# An antibody Fv against a phage tail protein

The target was a phage tail protein from Enterobacterales. Its site consisted mostly of loops and adjoining strands, offering both hydrophobic side chains and exposed backbone.

Target sequence: MANFGIQTWSASRTPNNTGLVRILILGSVYLSKDQVSGAWSYAVPSGYKVAAMQSPVMGAELSSARRKITTTTTGVSLSNAGSDYSTGTFTAAEGWLIVYLVKQ

Starting Fv: VH: EVQLVQSGAEVKKPGSSVKVSCKASGGNFRLSAISWVRQAPGQGLEWMGVIFILLDVTNYAQKFQGRVTITADESTSTAYMELSSLRSEDTAVYYCARSTFSRTYFDSWGQGTLVTVSS VL: NFMLTQPHSVSESPGKTVTISCTRSSGNIALADVQWYQQRPGSAPTTVIYENNKRPSGVPDRFSGSIDSSSNSASLTISGLKTEDEADYYCQSITDTGKNFVFGGGTKLTVL

A model of the two together, with the target as the first chain:
């Protein structure tokens, strides 16, 4: 697991009535093409929850595998989506899983 | 490399309060989470709470909610734990322990502070 | 709210292998990282395994960690036991909300 720790630009952009969304990036995790498993957990400050999104690399090869990205209260997990095309499922493309905190 | 140095041992009477300090050096204090963990004589480790320095947010174990207060002073790179309404059962070594913000493990421990509660 | 249960004590001879278990009473141990700490008498704990199976720099590779989802447990395995391994060992995880840390009860390892 690749962890970059806290992304300081998010902290330095704490709004003074600007309306900026308060997110704190915990790090990014590299995902291999076809990867359909993994779990990452974090200590969570009160009033926050974990969220995640994937950012496929430019030119990512097509993949026939599909992954489900599930956020839990403490972290993020991947599972094999198979033929599930519902919300939260994706092509298992090479790229980055971006994990962050969102204020509730 | 983060080093944590705690204040000295204390002897307290039941019903009083104790405040233990934990001074950090090295690393980035603002990007730390400082937990407090106690160990009664002959017993195991018991987590009490954590402060996430950057956000100035605390999480407390339910057992200590209402009796423990964890604070930090960024200007001195020092975290504090105050435990009130002391009882003899609070006699323990109190450790501070550091993690990088949001990591689930401790990478540095203070030397421990013995707090003895006796009449 | 859950407990992490460890055997109270284990013993084994130098050169042998020991495994210390850490069983989670409810929830899924595989969804939260498990750490292992070593504590020698009179000293603060030190990390020997983090994030289930990783070793900090300076911890010998004879220390290993694993997760068994079917028994809802984690294990610390120490091979090639040395007398300096005699210590108390604690597992640690986080709650399902990620807000609290939980320690196991501790295991005293005696190297005979």
């Amino acid at each position: 697991m690749a962890n970059f720790g806290i992304q300081t630009w998010s902290a330095s952009r704490t709004p003074n009535n600007t309306g900026l969304v308060r997110i704190l990036i915990l790090g990014s995790v590299y995902l291999s093409k076809d990867q359909v498993s993994g779990a990452w957990s974090y200590a969570v400050p009160s009033g926050y929850k974990v969220a995640a999104m994937q950012s496929p690399v430019m030119g990512a090869e097509l993949s026939s595998a599909r992954r489900k990205i599930t956020t839990t209260t403490t972290g993020v997990s991947l599972s094999n989506a198979g033929s599930d095309y519902s919300t939260g499922t994706f092509t298992a493309a090479e790229g980055w899983l971006i994990v962050y905190l969102v204020k509730q | 490399e983060v080093q944590l140095v705690q204040s000295g041992a204390e002897v307290k009477k039941p019903g009083s309060s104790v405040k233990v300090s934990c001074k950090a050096s090295g690393g980035n204090f603002r990007l730390s989470a400082i937990s407090w963990v106690r160990q009664a004589p002959g017993q195991g480790l018991e987590w009490m709470g954590v402060i996430f320095i950057l956000l100035d947010v605390t999480n407390y174990a339910q057992k200590f909610q209402g009796r423990v207060t964890i604070t930090a002073d960024e200007s001195t790179s020092t975290a504090y734990m105050e435990l009130s309404s002391l009882r003899s059962e609070d006699t323990a070594v109190y450790y501070c322990a550091r993690s990088t913000f949001s990591r689930t493990y401790f990478d540095s421990w203070g030397q421990g502070t013995l707090v003895t509660v006796s009449s | 709210n859950f407990m992490l249960t460890q055997p109270h004590s284990v013993s084994e001879s130098p050169g042998k292998t020991v495994t210390i278990s850490c069983t989670r009473s409810s929830g899924n141990i595989a969804l939260a990282d498990v750490q292992w700490y070593q504590q020698r008498p009179g000293s603060a704990p030190t990390t020997v395994i983090y994030e289930n199976n990783k070793r900090p720099s300076g911890v010998p590779d004879r220390f290993s960690g694993s997760i068994d989802s079917s028994s809802n447990s984690a294990s610390l395995t120490i091979s090639g036991l040395k007398t300096e391994d005699e210590a108390d060992y604690y597992c640690q995880s986080i709650t399902d909300t990620g807000k609290n840390f939980v320690f196991g009860g501790g295991t005293k390892l005696t190297v005979l």

All structures were computed models, and the binding outcomes were predictions drawn from them, not measurements. Binder residues are labelled heavy or light and numbered sequentially along each chain. The starting Fv was the first running best.

## Around the target's Ser41–Ser46 stretch

The first mutant was heavy Asn59→His with light Ile94→Tyr/Asp96→Gln/Thr97→Asn. Heavy Asn59 had hydrogen-bonded to target Val44 and Ser46, and the light Asp96 backbone to target Thr73; the others only brushed the site. It was predicted to bind far worse. No reliable pose emerged, possibly because histidine could not reproduce asparagine's hydrogen bonds.

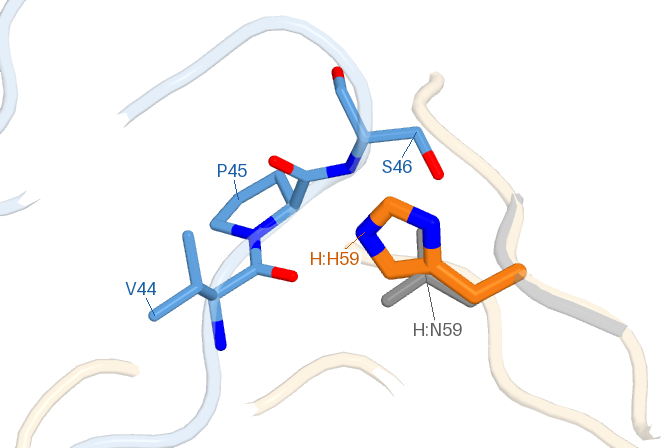
Heavy Asn59→His overlaid on the earlier pose, with the old side chain gray, the new orange, and target Val44, Pro45 and Ser46 blue. Dashes in these pictures mark polar contacts in a single prediction; the discussion ignores those that don't recur across predictions.

Next came heavy Thr58→Ala/Arg103→Tyr with light Gly98→Leu/Lys99→Ser. Light Gly98 had bonded backbone to backbone with target Val44, light Lys99 lay against target Ser46, and the heavy pair were peripheral. Predicted binding was far worse. The complex was uncertain; leucine may have crowded the close backbone approach that glycine allowed.

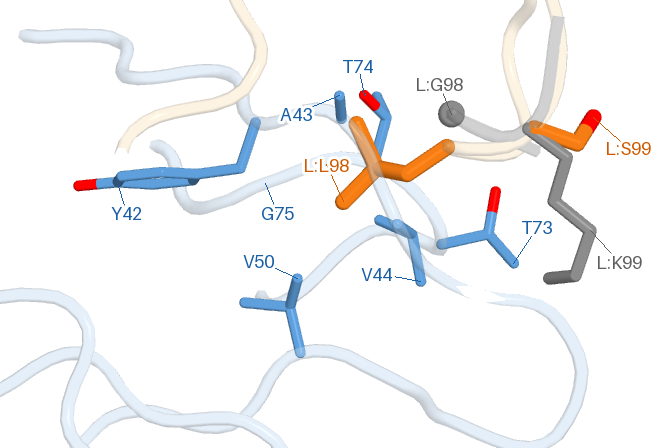
Light Gly98→Leu/Lys99→Ser overlaid near target Tyr42, Val44 and Thr74.

Heavy Phe101→Leu was combined with light Leu31→Ile/Ala32→Leu/Gly98→Leu. The phenylalanine had covered target Ile6, Leu24, Leu26 and Leu101, while light Leu31 and Ala32 grazed target Ser41. Expected affinity fell sharply. Without a dependable model, lost hydrophobic coverage and crowding at light 98 were both plausible causes.

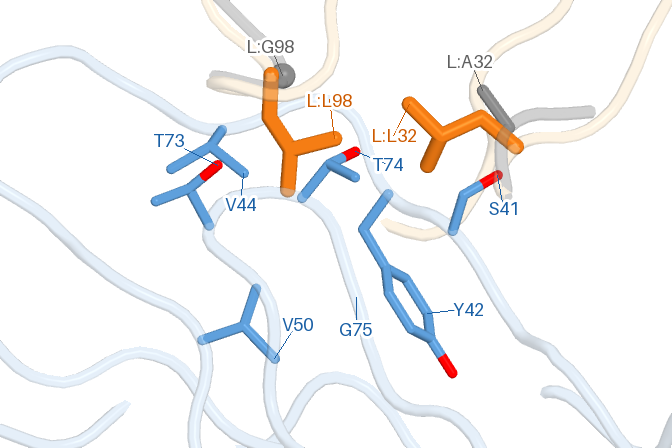
Light Gly98→Leu/Ala32→Leu overlaid near target Ser41, Tyr42 and Val44.

Heavy Ser102→Ala/Arg103→Ala changed a serine that touched target Leu26 and paired backbones with target Ala43, and an arginine that skimmed target Asn3 and Ala43. This mutant was predicted to bind better and became the running best. Heavy Ala102 kept serine's contacts and added target Tyr42. A methyl group may have suited these hydrophobic neighbours, though trimming the arginine could also have helped.

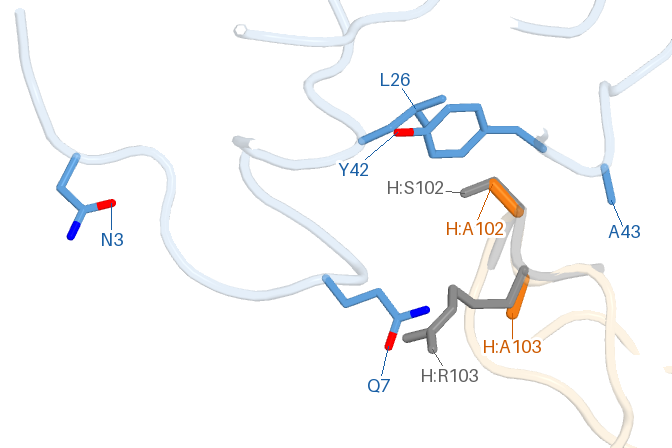
Heavy Ser102→Ala/Arg103→Ala with target Asn3, Leu26, Tyr42 and Ala43.

In heavy Val57→Met with light Gly98→Met, the valine had rested on target Pro45 and Ser46, beside glycine's bond to target Val44. The pair was expected to reduce affinity greatly. No convincing pose remained, again suggesting little room at light 98.

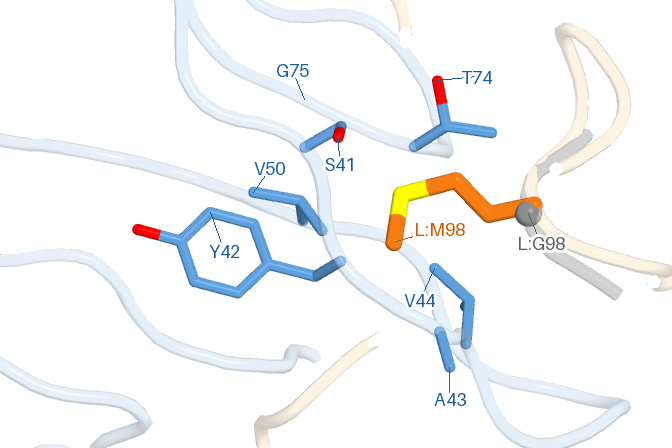
Light Gly98→Met overlaid near target Tyr42, Ala43 and Val44.

Heavy Leu55→Gln/Ala102→Phe came with light Thr97→Asn/Gly98→Val. Heavy Leu55 had nestled among target Leu24, Pro45 and Tyr48, while heavy Ala102 and light Gly98 held the target backbone. The mutant was predicted to bind much worse and could not be placed reliably. Polarity in a hydrophobic patch, or bulk at either backbone bond, could have been responsible.

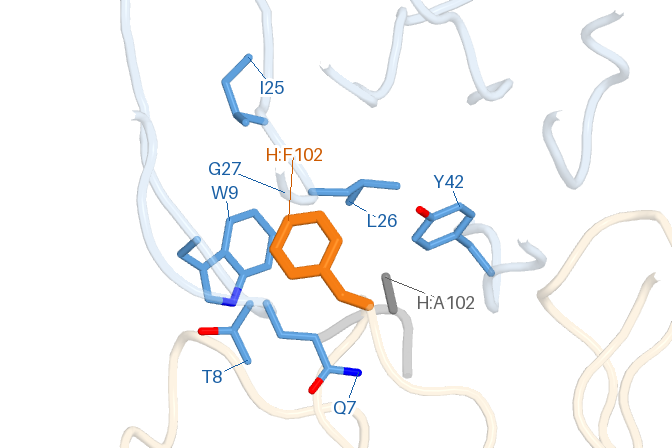
Heavy Ala102→Phe overlaid near target Trp9, Leu26 and Tyr42.

Among the residues changed in heavy Leu31→Ile/Thr58→Leu with light Thr95→Leu/Gly98→Ala, only the glycine had a firm contact, to target Val44. Predicted affinity dropped steeply, leaving the pose unresolved. Even a methyl group may have been too much at light 98, although that change was not tested alone.

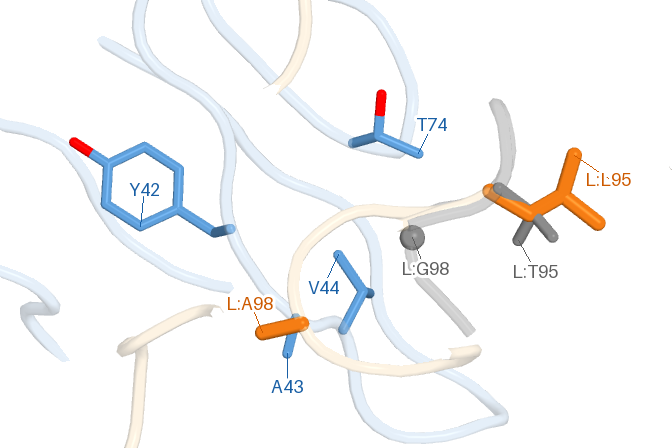
Light Gly98→Ala/Thr95→Leu overlaid near target Val44 and Thr74.

## The CDR3 loops and their neighbours

Heavy Thr104→Tyr/Tyr105→Val was paired with light Asp33→Ser/Ile94→Asn. Heavy Thr104 had leaned on target Tyr42, which light Ile94 brushed, and the light Asp33 backbone bonded to target Ser41. Binding was predicted to be far worse. No trustworthy complex resulted; perhaps tyrosine overfilled the threonine's space.

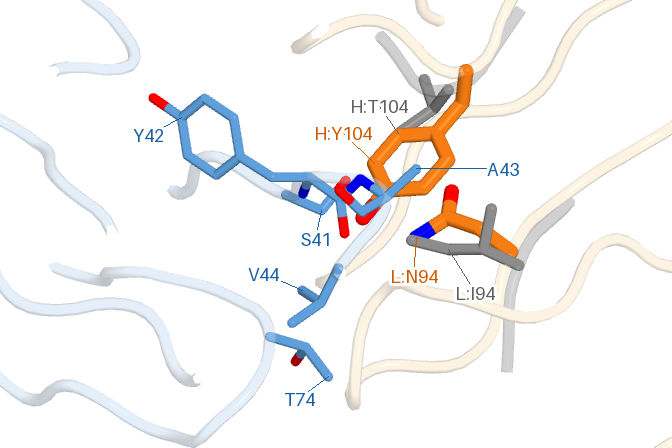
Heavy Thr104→Tyr and light Ile94→Asn overlaid near target Ser41 and Tyr42.

The next mutant carried heavy Leu31→Asn/Phe52→Tyr/Thr100→Ser and light Lys99→Tyr. Heavy Phe52 had lain along target Ala43, Val44 and Pro45, and light Lys99 against target Ser46; the others lacked steady contacts. These changes were expected to reduce affinity severely. With no settled pose, the contacts offered no explanation.

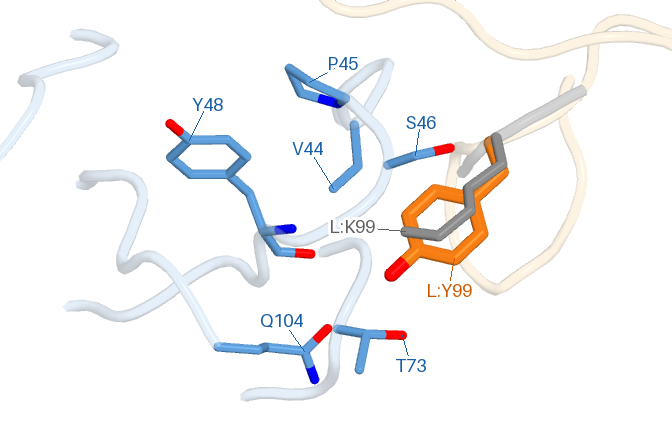
Light Lys99→Tyr overlaid near target Ser46, Tyr48 and Gln104.

Heavy Leu54→Ile/Ala102→Tyr altered a leucine that grazed target Leu24 and the alanine tucked against target Leu26 and Tyr42. The prediction was for much worse binding. The pose was doubtful but, as with phenylalanine, an aromatic ring probably did not fit at heavy 102.

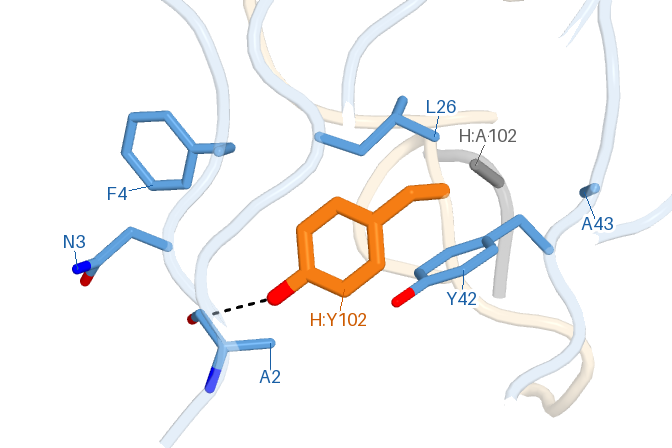
Heavy Ala102→Tyr with target Leu26, Tyr42 and Ala43.

Heavy Phe101→Tyr accompanied light Ala30→Val/Ile94→Leu/Thr97→Arg. The phenylalanine had sat on target Leu24, Leu26 and Leu101, whereas the light residues made marginal contact at most. This mutant was predicted to bind worse. Heavy Tyr101 only skimmed target Pro45 and Leu101, suggesting that the leucine patch accommodated a hydroxyl poorly.

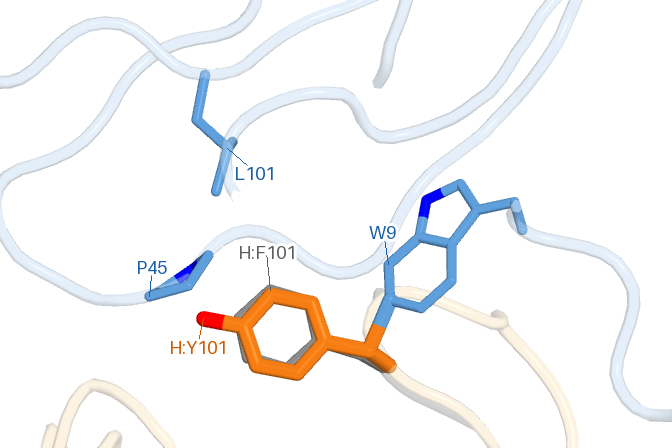
Heavy Phe101→Tyr with target Trp9, Pro45 and Leu101.

Light Thr95→Leu/Asp96→Asn/Thr97→Tyr/Gly98→Phe rebuilt a segment that had brushed target Thr73 and Thr74 and bonded to target Val44. Expected affinity was greatly reduced. Like every mutant replacing this glycine, it lacked a credible pose, consistent with a tight steric limit.

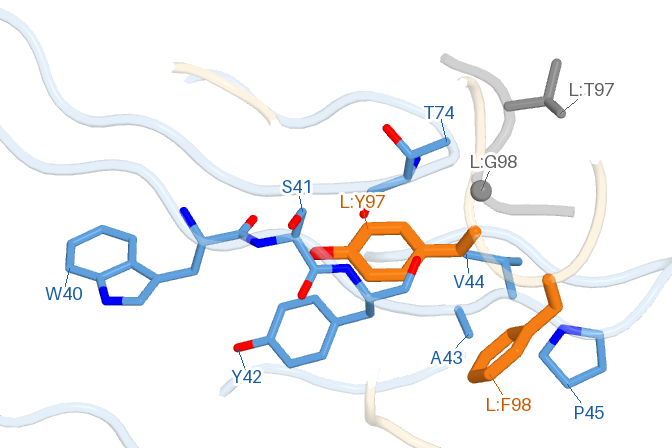
Light Thr97→Tyr/Gly98→Phe overlaid near target Tyr42, Val44 and Thr74.

Heavy Ala103→Leu with light Ile94→Thr changed glancing contacts, the former with target Ala43 and the latter with target Ser41 and Tyr42. It was predicted to bind far worse, with no clear placement. Such faint contacts did not explain so large a loss.

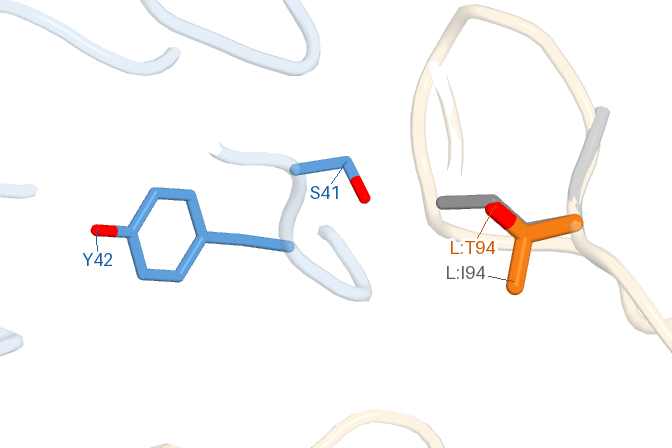
Light Ile94→Thr overlaid near target Ser41 and Tyr42.

## Beside target Pro45 and Ser46

Heavy Leu31→Asn/Phe52→Tyr/Ala102→Gly was joined by light Lys99→Arg. Heavy Leu31 had no steady partner, heavy Phe52 spanned target Ala43 to Pro45, heavy Ala102 met target Leu26 and Tyr42, and light Lys99 touched target Ser46. The combination was expected to enhance affinity and became the running best. Light Arg99 added a hydrogen bond to target Gln104, heavy Tyr52 rested on target Pro45, and heavy Gly102 kept only the backbone bond to target Ala43. Arginine's reach may have helped, but no change was isolated. Evidently heavy Asn31 and Tyr52, present in an earlier unfavourable mutant, were tolerable here.

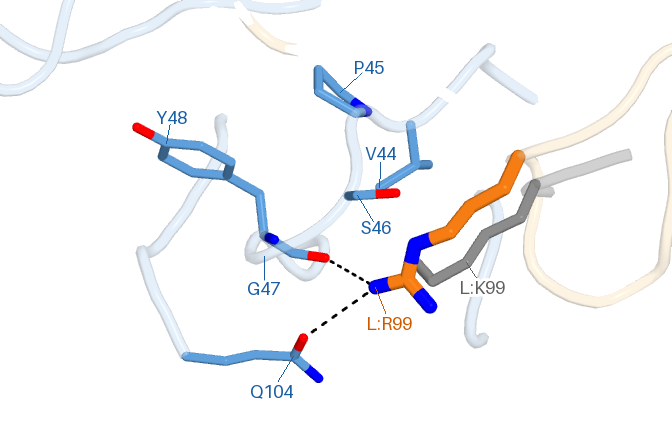
Light Lys99→Arg with target Ser46, Tyr48 and Gln104.

Heavy Leu55→Trp with light Arg99→Tyr replaced the leucine among target Leu24, Pro45 and Tyr48, and the arginine bonded to target Gln104. Predicted binding was worse. Tryptophan exchanged target Pro45 for Leu101, while tyrosine lay along target Val44 to Serhyphen-free Ser46 and bonded to the backbone of target Gly47 and Tyr48. These additions apparently did not repay the loss of leucine's fit or arginine's polar contact.

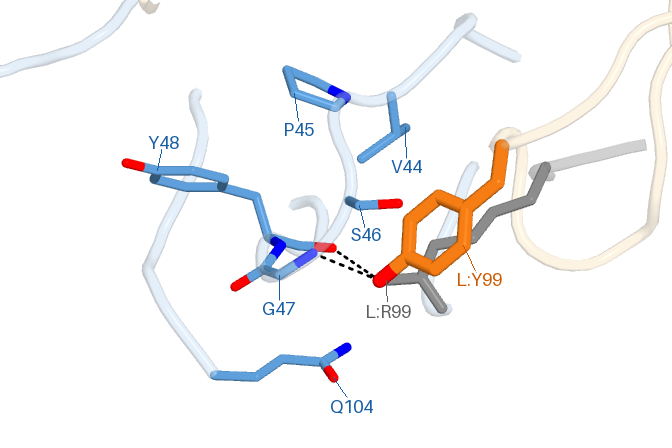
Light Arg99→Tyr with target Ser46, Gly47, Tyr48 and Gln104.

## Toward target Ser41 and Thr74

Heavy Arg30→Ile/Tyr52→Phe came with light Ala32→Phe/Ile94→Leu. The arginine had no stable contact, the tyrosine touched target Pro45, and both light residues grazed target Ser41. The mutant was predicted to bind about equally well and was not carried forward. Heavy Phe52 regained target Ala43 and Val44, and light Phe32 reached target Thr74, so extra packing brought no evident net benefit.

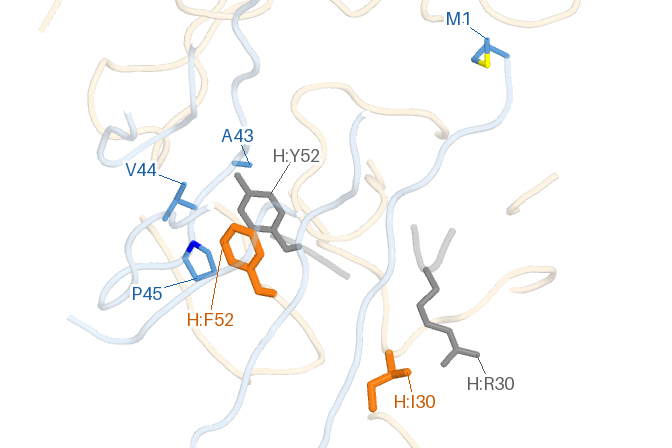
Heavy Tyr52→Phe/Arg30→Ile with target Met1, Ala43, Val44 and Pro45.

Heavy Ala33→Ser was combined with light Leu31→Ala/Ile94→Leu/Thr95→Asp. The heavy alanine had no lasting contact, and the light residues all brushed target Thr74. Predicted to bind better, this mutant became the running best. The light Ala31 backbone bonded to target Thr74, light Leu94 settled against target Ala43, and heavy Thr104 and light Asp33 packed against target Ser41, although heavy Asn59 lost a hydrogen bond to target Ser46. The smaller light 31 may have allowed a closer approach, but the credit could not be divided.

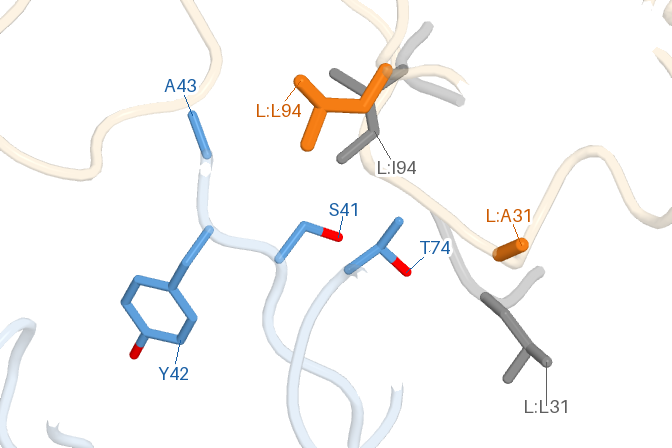
Light Ile94→Leu/Leu31→Ala with target Ser41, Ala43 and Thr74.

## The whole interface

That mutant was the overall best, confidently modelled and predicted to bind far better than the start. It carried heavy Leu31→Asn/Ala33→Ser/Phe52→Tyr/Ser102→Gly/Arg103→Ala and light Leu31→Ala/Ile94→Leu/Thr95→Asp/Lys99→Arg.

Final Fv: VH: EVQLVQSGAEVKKPGSSVKVSCKASGGNFRNSSISWVRQAPGQGLEWMGVIYILLDVTNYAQKFQGRVTITADESTSTAYMELSSLRSEDTAVYYCARSTFGATYFDSWGQGTLVTVSS VL: NFMLTQPHSVSESPGKTVTISCTRSSGNIAAADVQWYQQRPGSAPTTVIYENNKRPSGVPDRFSGSIDSSSNSASLTISGLKTEDEADYYCQSLDDTGRNFVFGGGTKLTVL

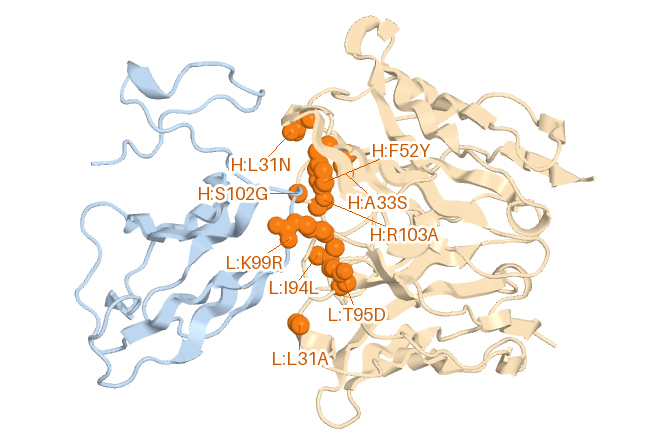
The final complex, with the target pale blue, the binder pale orange and changed side chains as orange spheres.

The predictions favoured a binder that closely followed target Ser41 to Ser46. Backbone pairing with target Ala43 and Val44 went with a small heavy 102 and glycine at light 98, flanked by hydrogen bonds from light Asp33 and heavy Asn59. Heavy Phe101 and Leu55 covered the target's leucine patch, while heavy Val57 and an aromatic heavy 52 met target Pro45. Light Ala31, Leu94 and Arg99 were favoured within their combinations.

The predictions argued against any side chain at light 98, rings at heavy 102, added polarity at heavy 101, and polar or oversized residues at heavy 55, although all were tested alongside other changes.